The target is a DUF6894 domain-containing protein from an unclassified Brevundimonas.

Target sequence: MAHFQYTVSDSRRITCVEDSAVDEAAARREALMLLSGLLRDLAITGGEGSGFVVEVHDAGGALVTRLTAGVTH

Starting nanobody (VHH) binder, numbered sequentially along the chain: QVQLVESGGGLVQPGGSLRLSCVDSRSNLRLYINNWYRQAPGKERELVAALNILGRPKYADSVKGRFTISRDNAKNTVYLQMRDLKPEDTAVYYCNLDSSDPDDESPWGQGTQVTVSS

The predicted pose of the binder on its target:
């Protein structure tokens, strides 16, 4: 098991948590699952998503993945 | 400003069960750590359970195996399922949402009273 930091943000908020995963591929899958849920929530609420960013960093602070999604007008 | 509404508390005998609910129709729960706290008279508020942004729970040792935190994002609701309740679980229970921004803390709501007595 390795430790990763997961950051989710929109235009106004940032939440960061640390959690373990088997490897980087597993951590990337967790980040994708998080982003997919955020997009589903947006579709259900009909809200004005300005954009979501999900990042994963390893224990040394190196970027593993950065995912972005949102609605542009 | 205070948009979290706790409910589901009550009077129950030892060994009983209750499910607490926390509703906030204006928040996306997935952007926050979702917490349940409790406060008994004369004591400090203590963390009981937390659900992180990945959906992984953590529990205080005193409630492990008896309490379960969960969330239904479509309903903007966080639950605390409490089983095998004991007199020492008597407290007002509060939910809150937490982020890494110290200026973005939710204010406390009124809470929901749980009383465990014979």
């Amino acid at each position: 098991m390795a430790h990763f930091q997961y950051t989710v943000s929109d235009s106004r908020r940032i939440t960061c948590v640390e959690d373990s995963a088997v490897d980087e591929a597993a951590a990337r899958r967790e980040a994708l699952m998080l982003l997919s849920g955020l997009l589903r929530d947006l579709a259900i609420t009909g809200g004005e998503g300005s954009g979501f960013v999900v990042e994963v960093h390893d224990a040394g602070g190196a970027l593993v993945t950065r995912l972005t999604a949102g609605v542009t007008h | 400003q205070v948009q979290l509404v706790e409910s589901g508390g009550g009077l129950v005998q030892p060994g009983g069960s209750l499910r607490l609910s926390c509703v906030d129709s204006r928040s996306n729960l997935r952007l926050y750590i979702n917490n349940w706290y409790r406060q008994a008279p004369g004591k400090e508020r203590e963390l009981v359970a937390a659900l992180n942004i990945l959906g992984r729970p953590k529990y205080a040792d005193s409630v492990k195996g008896r309490f379960t935190i969960s969330r239904d994002n479509a309903k903007n609701t966080v639950y605390l399922q409490m089983r095998d309740l004991k007199p020492e679980d008597t407290a007002v229970y509060y939910c809150n949402l937490d982020s890494s921004d110290p200026d973005d803390e939710s204010p406390w709501g009124q809470g929901t009273q749980v009383t465990v007595s014979s």

All structures and binding effects described here come from computational prediction, and none has been measured.

## Variant 1: N52D

The CDR2 mutation N52D reduces predicted binding relative to the starting design, which remains the incumbent. The binder's N52 only grazes target V17 and D19. Aspartate keeps just the marginal V17 contact, and the neighboring binder residue I53 loses its contact with target L34. Repulsion between the new carboxylate and D19 is a plausible cause.

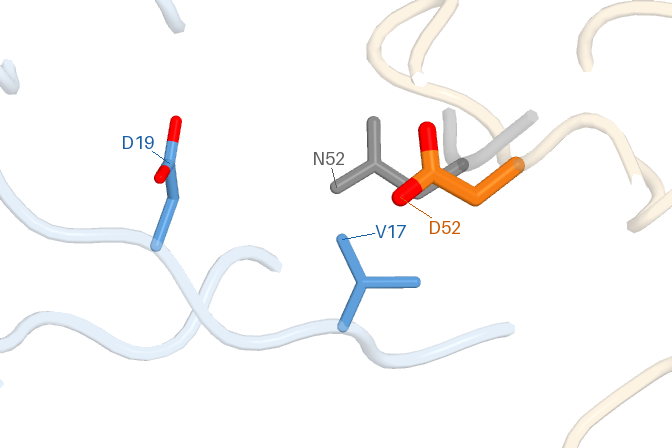
N52D is shown near target V17 and D19, with the old side chain in gray, the new one in orange and target residues in blue. Here and below, any dashes link polar atoms that lie close in one sampled model; the discussion ignores those that don't recur across predictions.

## Variant 2: I33T and S100T

Combining I33T in CDR1 with S100T in CDR3 is disfavored by the calculation. In the incumbent, I33 rests on target strand residues T15 and V17. The binder's S100 also contacts T15, pairs backbone to backbone with target I14 and hydrogen bonds to the C16 backbone. The variant has no reliable modelled placement, and the effects of the two mutations cannot be separated.

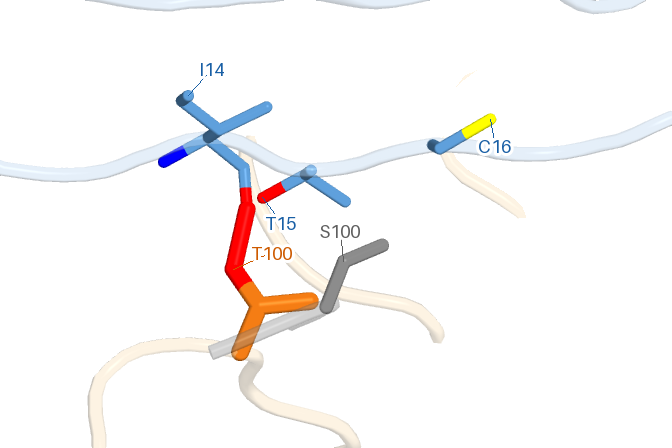
S100T is shown with target I14, T15 and C16.

## Variant 3: R30T and R56N

With R30T in CDR1 and R56N in CDR2, predicted binding is reduced. R30 lies along target helix residues L34, G37 and L38, hydrogen bonding to the G37 backbone and forming a salt bridge with D41. Threonine reaches only L38. At position 56, salt bridges to target D19 and E30 give way to a hydrogen bond with D19.

The binder's framework residue N73 gains a hydrogen bond to D41, but this apparently does not make up for removing long, positive side chains from beside acidic residues. Either mutation could be responsible.

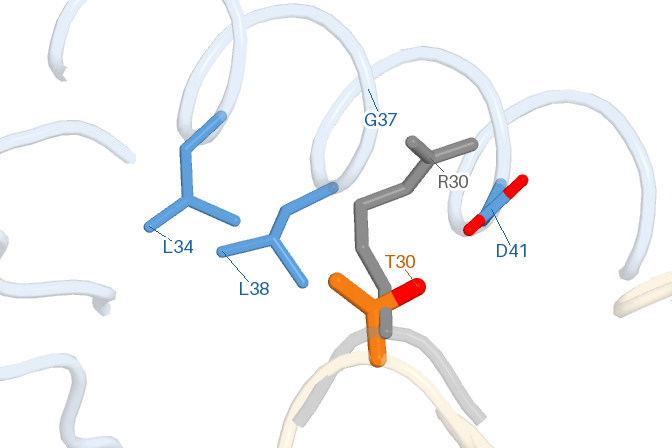
R30T is shown with target L34, G37, L38 and D41.

## Variant 4: I53D

I53D in CDR2 is strongly disfavored by the calculation. The isoleucine sits among target Y6, V8, T15, V17 and L34, a largely nonpolar patch where strands meet a helix. With aspartate, no dependable complex is predicted, probably because burying a charge there means shedding water without gaining a positive partner.

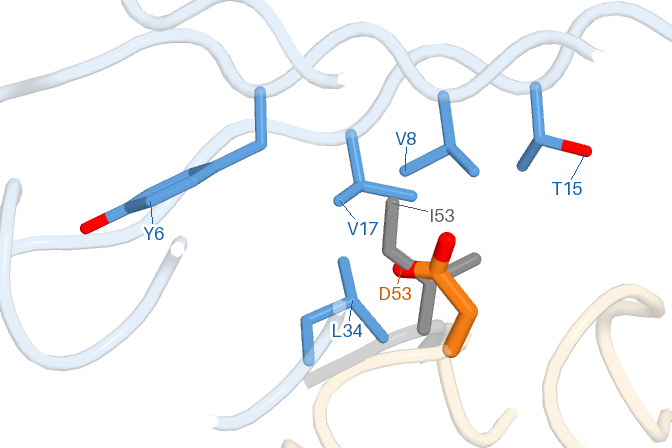
I53D is shown among target Y6, V8, T15, V17 and L34.

## Variant 5: S100M

The CDR3 mutation S100M reduces predicted binding. Methionine preserves the backbone pairing with target I14 and lies against I14, T15 and C16, but the hydrogen bond to the C16 backbone disappears. The binder's R26 also comes close to the similarly charged target R13. Serine's polar contact may be worth more here than additional nonpolar surface.

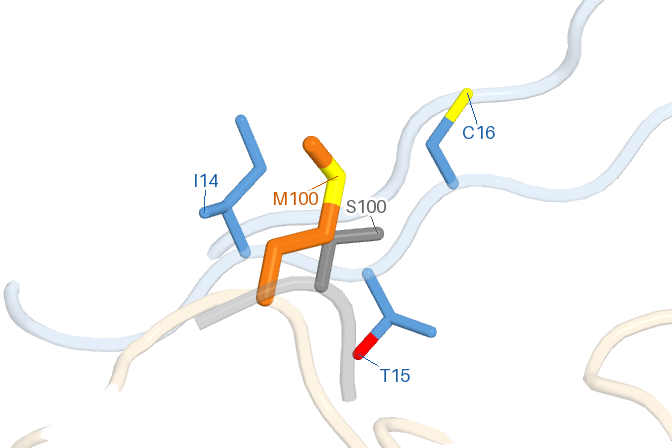
S100M is shown beside target I14, T15 and C16.

## Variant 6: N52L

With N52L in CDR2, predicted binding is greatly reduced. The variant cannot be placed on the target with confidence, and asparagine's faint contacts with target V17 and D19 do not explain so large an effect. Since aspartate is also disfavored, the position may need a side chain that is polar but uncharged.

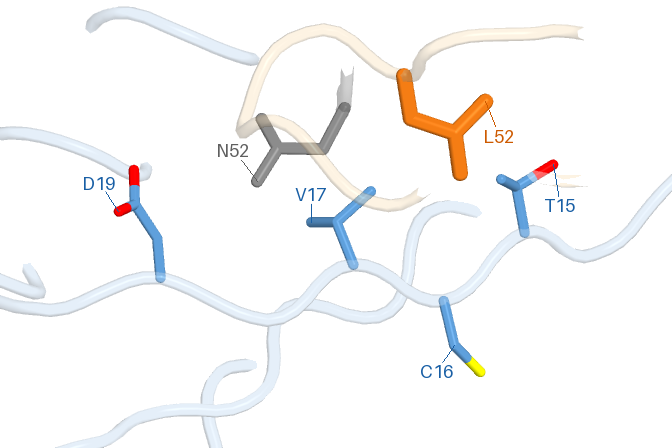
N52L is shown with target T15, C16, V17 and D19.

## Variant 7: I33T and S99T

The calculation disfavors I33T in CDR1 together with S99T in CDR3. Whereas I33 rests on target T15 and V17, T33 only brushes V17. Position 99 loses its light contacts with target I14 and T15.

Elsewhere in the binder, S100 gains a hydrogen bond to the I14 backbone, but R30 loses its contact with target L34 and its hydrogen bond to G37, and L31 separates from target V8. The pattern suggests a loosening of CDR1, although this variant alone cannot assign it to one mutation.

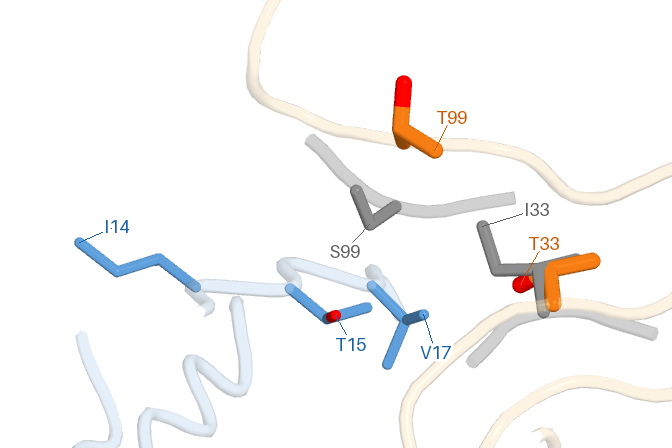
I33T and S99T are shown with target I14, T15 and V17.

## Variant 8: L54Q

L54Q in CDR2 sharply reduces predicted binding. Leucine lies against target Y6 and D19, while the glutamine variant yields no trustworthy bound structure. The two side chains are similar in size, so the loss of nonpolar surface beside the Y6 ring is a reasonable explanation.

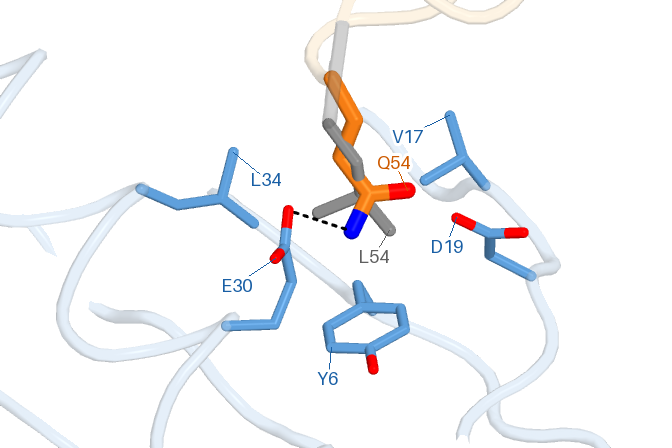
L54Q is shown with target Y6, V17, D19, E30 and L34.

## Variant 9: L31N

The CDR1 mutation L31N is heavily disfavored by the calculation. L31 fits against the hydrophobic target residues V8, L38 and F52, and its backbone hydrogen bonds to target T15. No reliable binding mode emerges with asparagine, whose amide is probably a poor match for this cluster.

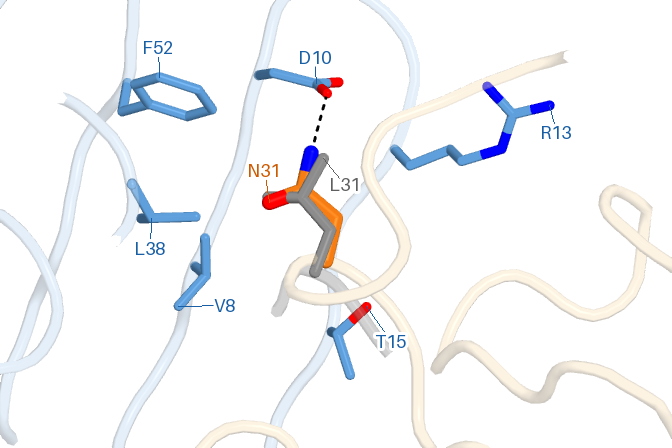
L31N is shown with target V8, D10, R13, T15, L38 and F52.

## Variant 10: S100R

With S100R in CDR3, predicted binding is reduced. The modelled complex is too uncertain to show what becomes of serine's contacts with target I14, T15 and C16. Taken with S100M, the result suggests that a small hydrogen-bonding side chain suits this strand better than a long one.

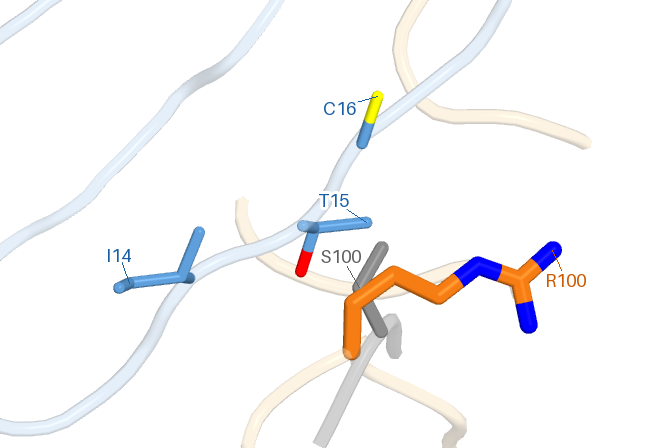
S100R is shown beside target I14, T15 and C16.

## Variant 11: S99T

On its own, S99T in CDR3 leaves predicted binding essentially unchanged, and it is not carried forward. Threonine skims target I14 and T15 much as serine does, while the binder's R26 moves near the like charge of target R13. This neutral result points to I33T as the likely source of the loss in variant 7.

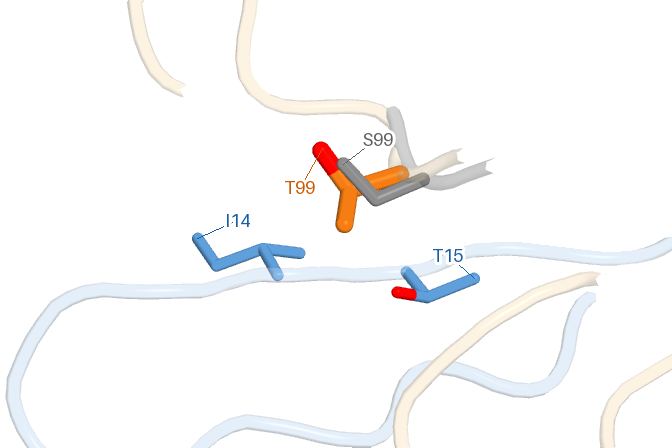
S99T is shown with target I14 and T15.

## Variant 12: L31Y and S100Q

Pairing L31Y in CDR1 with S100Q in CDR3 greatly reduces predicted binding. The variant has no credible modelled position on the target. Tyrosine may be too large for leucine's place among target V8, L38 and F52, and glutamine may fail to reproduce serine's bond to the target C16 backbone. Their separate contributions are unknown.

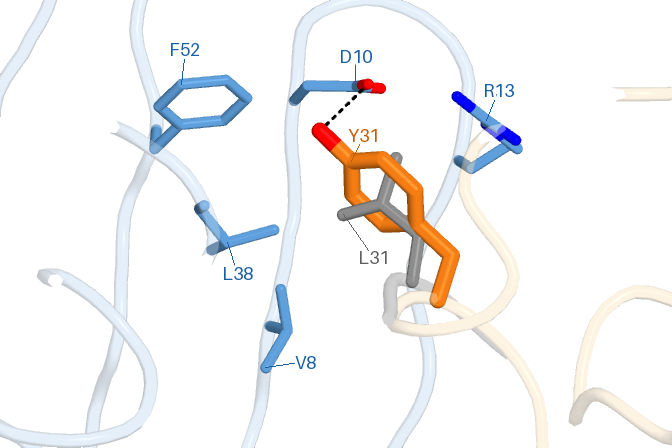
L31Y is shown with target V8, D10, R13, L38 and F52.

## Variant 13: S100L and D104A

The CDR3 mutations S100L and D104A are jointly disfavored by the calculation. L100 keeps the backbone pairing with target I14 and touches C16, but loses the T15 contact and the hydrogen bond to C16. A104 still contacts target R13, though without aspartate's complementary charge. The missing hydrogen bond recalls S100M, but either mutation may contribute.

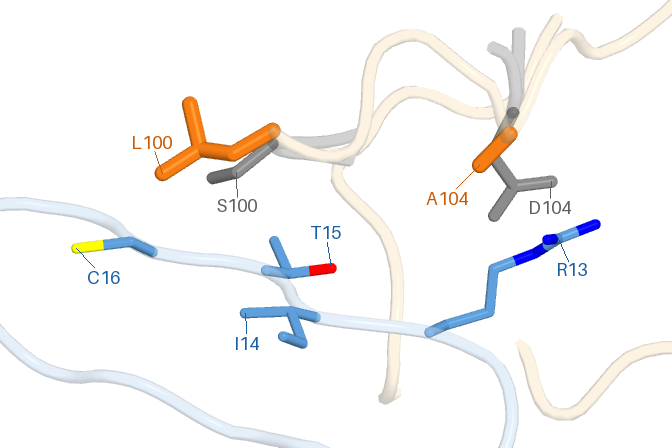
S100L and D104A are shown with target R13, I14, T15 and C16.

## Variant 14: R56L and S99M

With R56L in CDR2 and S99M in CDR3, predicted binding is sharply reduced. No bound arrangement is predicted with confidence. Leucine cannot form arginine's salt bridges to target D19 and E30, whereas S99 has only glancing contacts with target I14 and T15 to lose. R56L is therefore the likelier cause, although it is not tested alone.

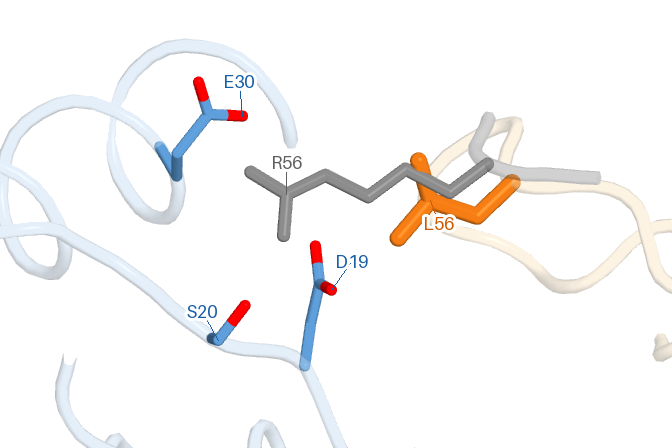
R56L is shown with target D19, S20 and E30.

## Variant 15: D98S

The CDR3 mutation D98S improves predicted binding, and this variant becomes the incumbent. Aspartate and serine both make only marginal contact with target T15, so the contacts do not explain the gain. An effect of the removed charge on the CDR3 loop is one untested possibility.

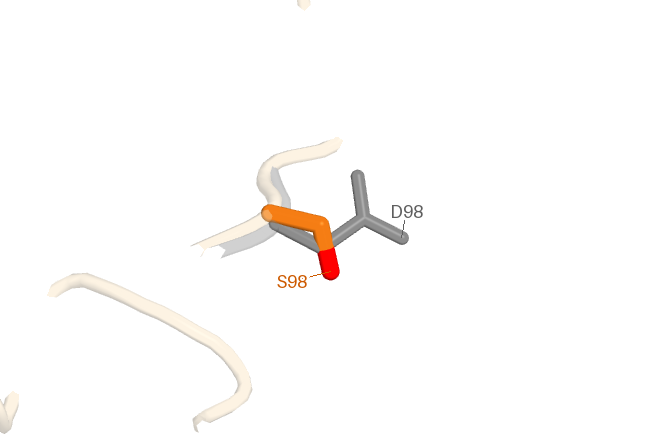
D98S is shown with no target residue close enough to be drawn.

## Variant 16: L54W

Adding L54W in CDR2 reduces predicted binding relative to the D98S incumbent, which is retained. Leucine contacts target Y6 and D19. Tryptophan instead spreads over Y6, V17, E30 and L34, with hydrogen bonds to the E30 backbone and side chain, and the binder's N73 gains a hydrogen bond to target D41.

Meanwhile, the binder's CDR1 gives up contacts: N28 no longer rests against D41, R30 loses its hydrogen bond to target G37, and L31 loses target V8. The larger ring may gain its local contacts by shifting the binder at the expense of CDR1.

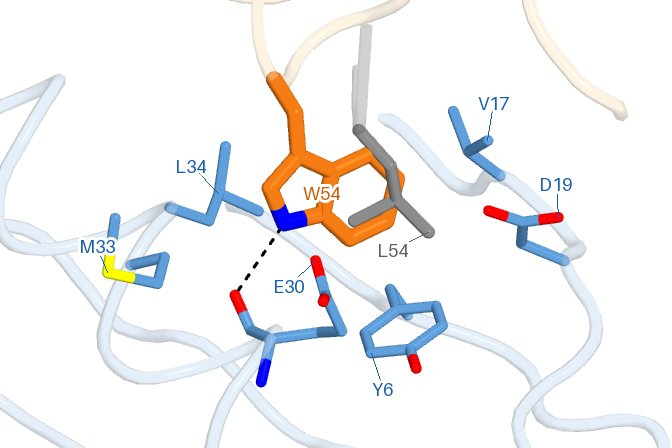
L54W is shown with target Y6, V17, D19, E30, M33 and L34.

## Variant 17: S99H and D101W

The CDR3 mutations S99H and D101W are jointly favored by the calculation, and both join D98S in the new incumbent. Beforehand, S99 only grazes target I14 and T15, and D101 does the same with target R12 and I14. H99 now lies against target R13, while W101 rests on I14 and forms a backbone-to-backbone hydrogen bond with it. The binder's P102 also gains contact with R13, although its Y32 loses a hydrogen bond to that residue.

Extended backbone pairing and nonpolar cover for I14 plausibly account for the gain, but neither mutation can be credited separately.

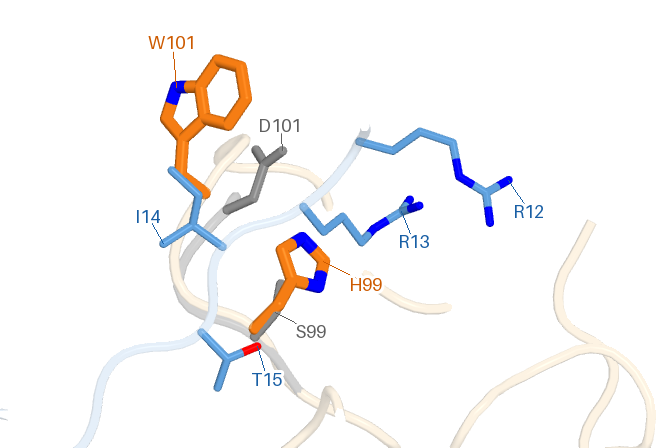
D101W and S99H are shown with target R12, R13, I14 and T15.

## Variant 18: L54S and R56Y

Together, L54S and R56Y in CDR2 greatly reduce predicted binding, so the incumbent stands. In that design, L54 contacts target Y6 and D19, and R56 forms salt bridges with target D19 and E30 and a hydrogen bond to the S20 backbone. The variant gives no dependable complex. Serine offers little nonpolar surface and tyrosine has no positive charge, so either or both could be the cause.

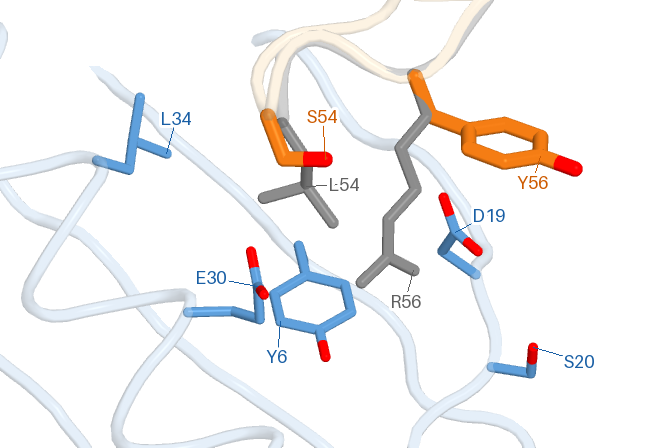
L54S and R56Y are laid onto the earlier design's pose, with target Y6, D19, S20, E30 and L34.

## Final design

The best design overall is variant 17, which carries D98S, S99H and D101W. Its predicted binding is greatly improved over the starting design, and its interface is modelled with moderate confidence.

Final sequence: QVQLVESGGGLVQPGGSLRLSCVDSRSNLRLYINNWYRQAPGKERELVAALNILGRPKYADSVKGRFTISRDNAKNTVYLQMRDLKPEDTAVYYCNLSHSWPDDESPWGQGTQVTVSS

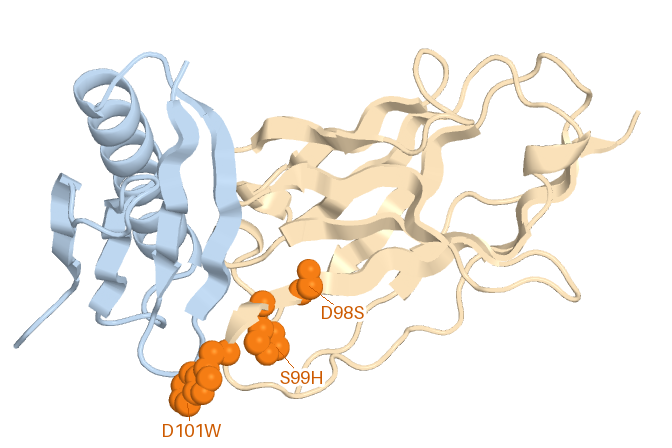
The whole final complex is shown with the target in pale blue, the binder in pale orange and the side chains that differ from the start as orange spheres.

## What the predictions favor against this target

The predictions favor medium-sized aliphatic side chains at the center of the interface. The binder's L31 meets target V8, L38 and F52, its I53 spans the strands and helix, its I33 covers T15 and V17, and its L54 lies on Y6. Around this core, the calculation appears to prefer long, positive side chains, with binder R30 facing target D41 and R56 facing D19 and E30, although that evidence comes only from paired mutations. Binder position 52 is best left as asparagine, which hydrogen bonds to D19 in the final model.

In CDR3, the favored arrangement pairs the binder's backbone with target I14 and keeps the small S100 bonded to the C16 backbone. Serine is preferred to aspartate at position 98, and H99 and W101 are favored as a pair against target R13 and I14. The binder's D104 forms a salt bridge with R13 in the final model.

On these predictions, the binder changes to avoid are polar or charged residues in the aliphatic core, tryptophan at 54, aspartate or leucine at 52, larger side chains at 100, and removal of the interface arginines. Extra local contact is not necessarily favored when it displaces existing interactions.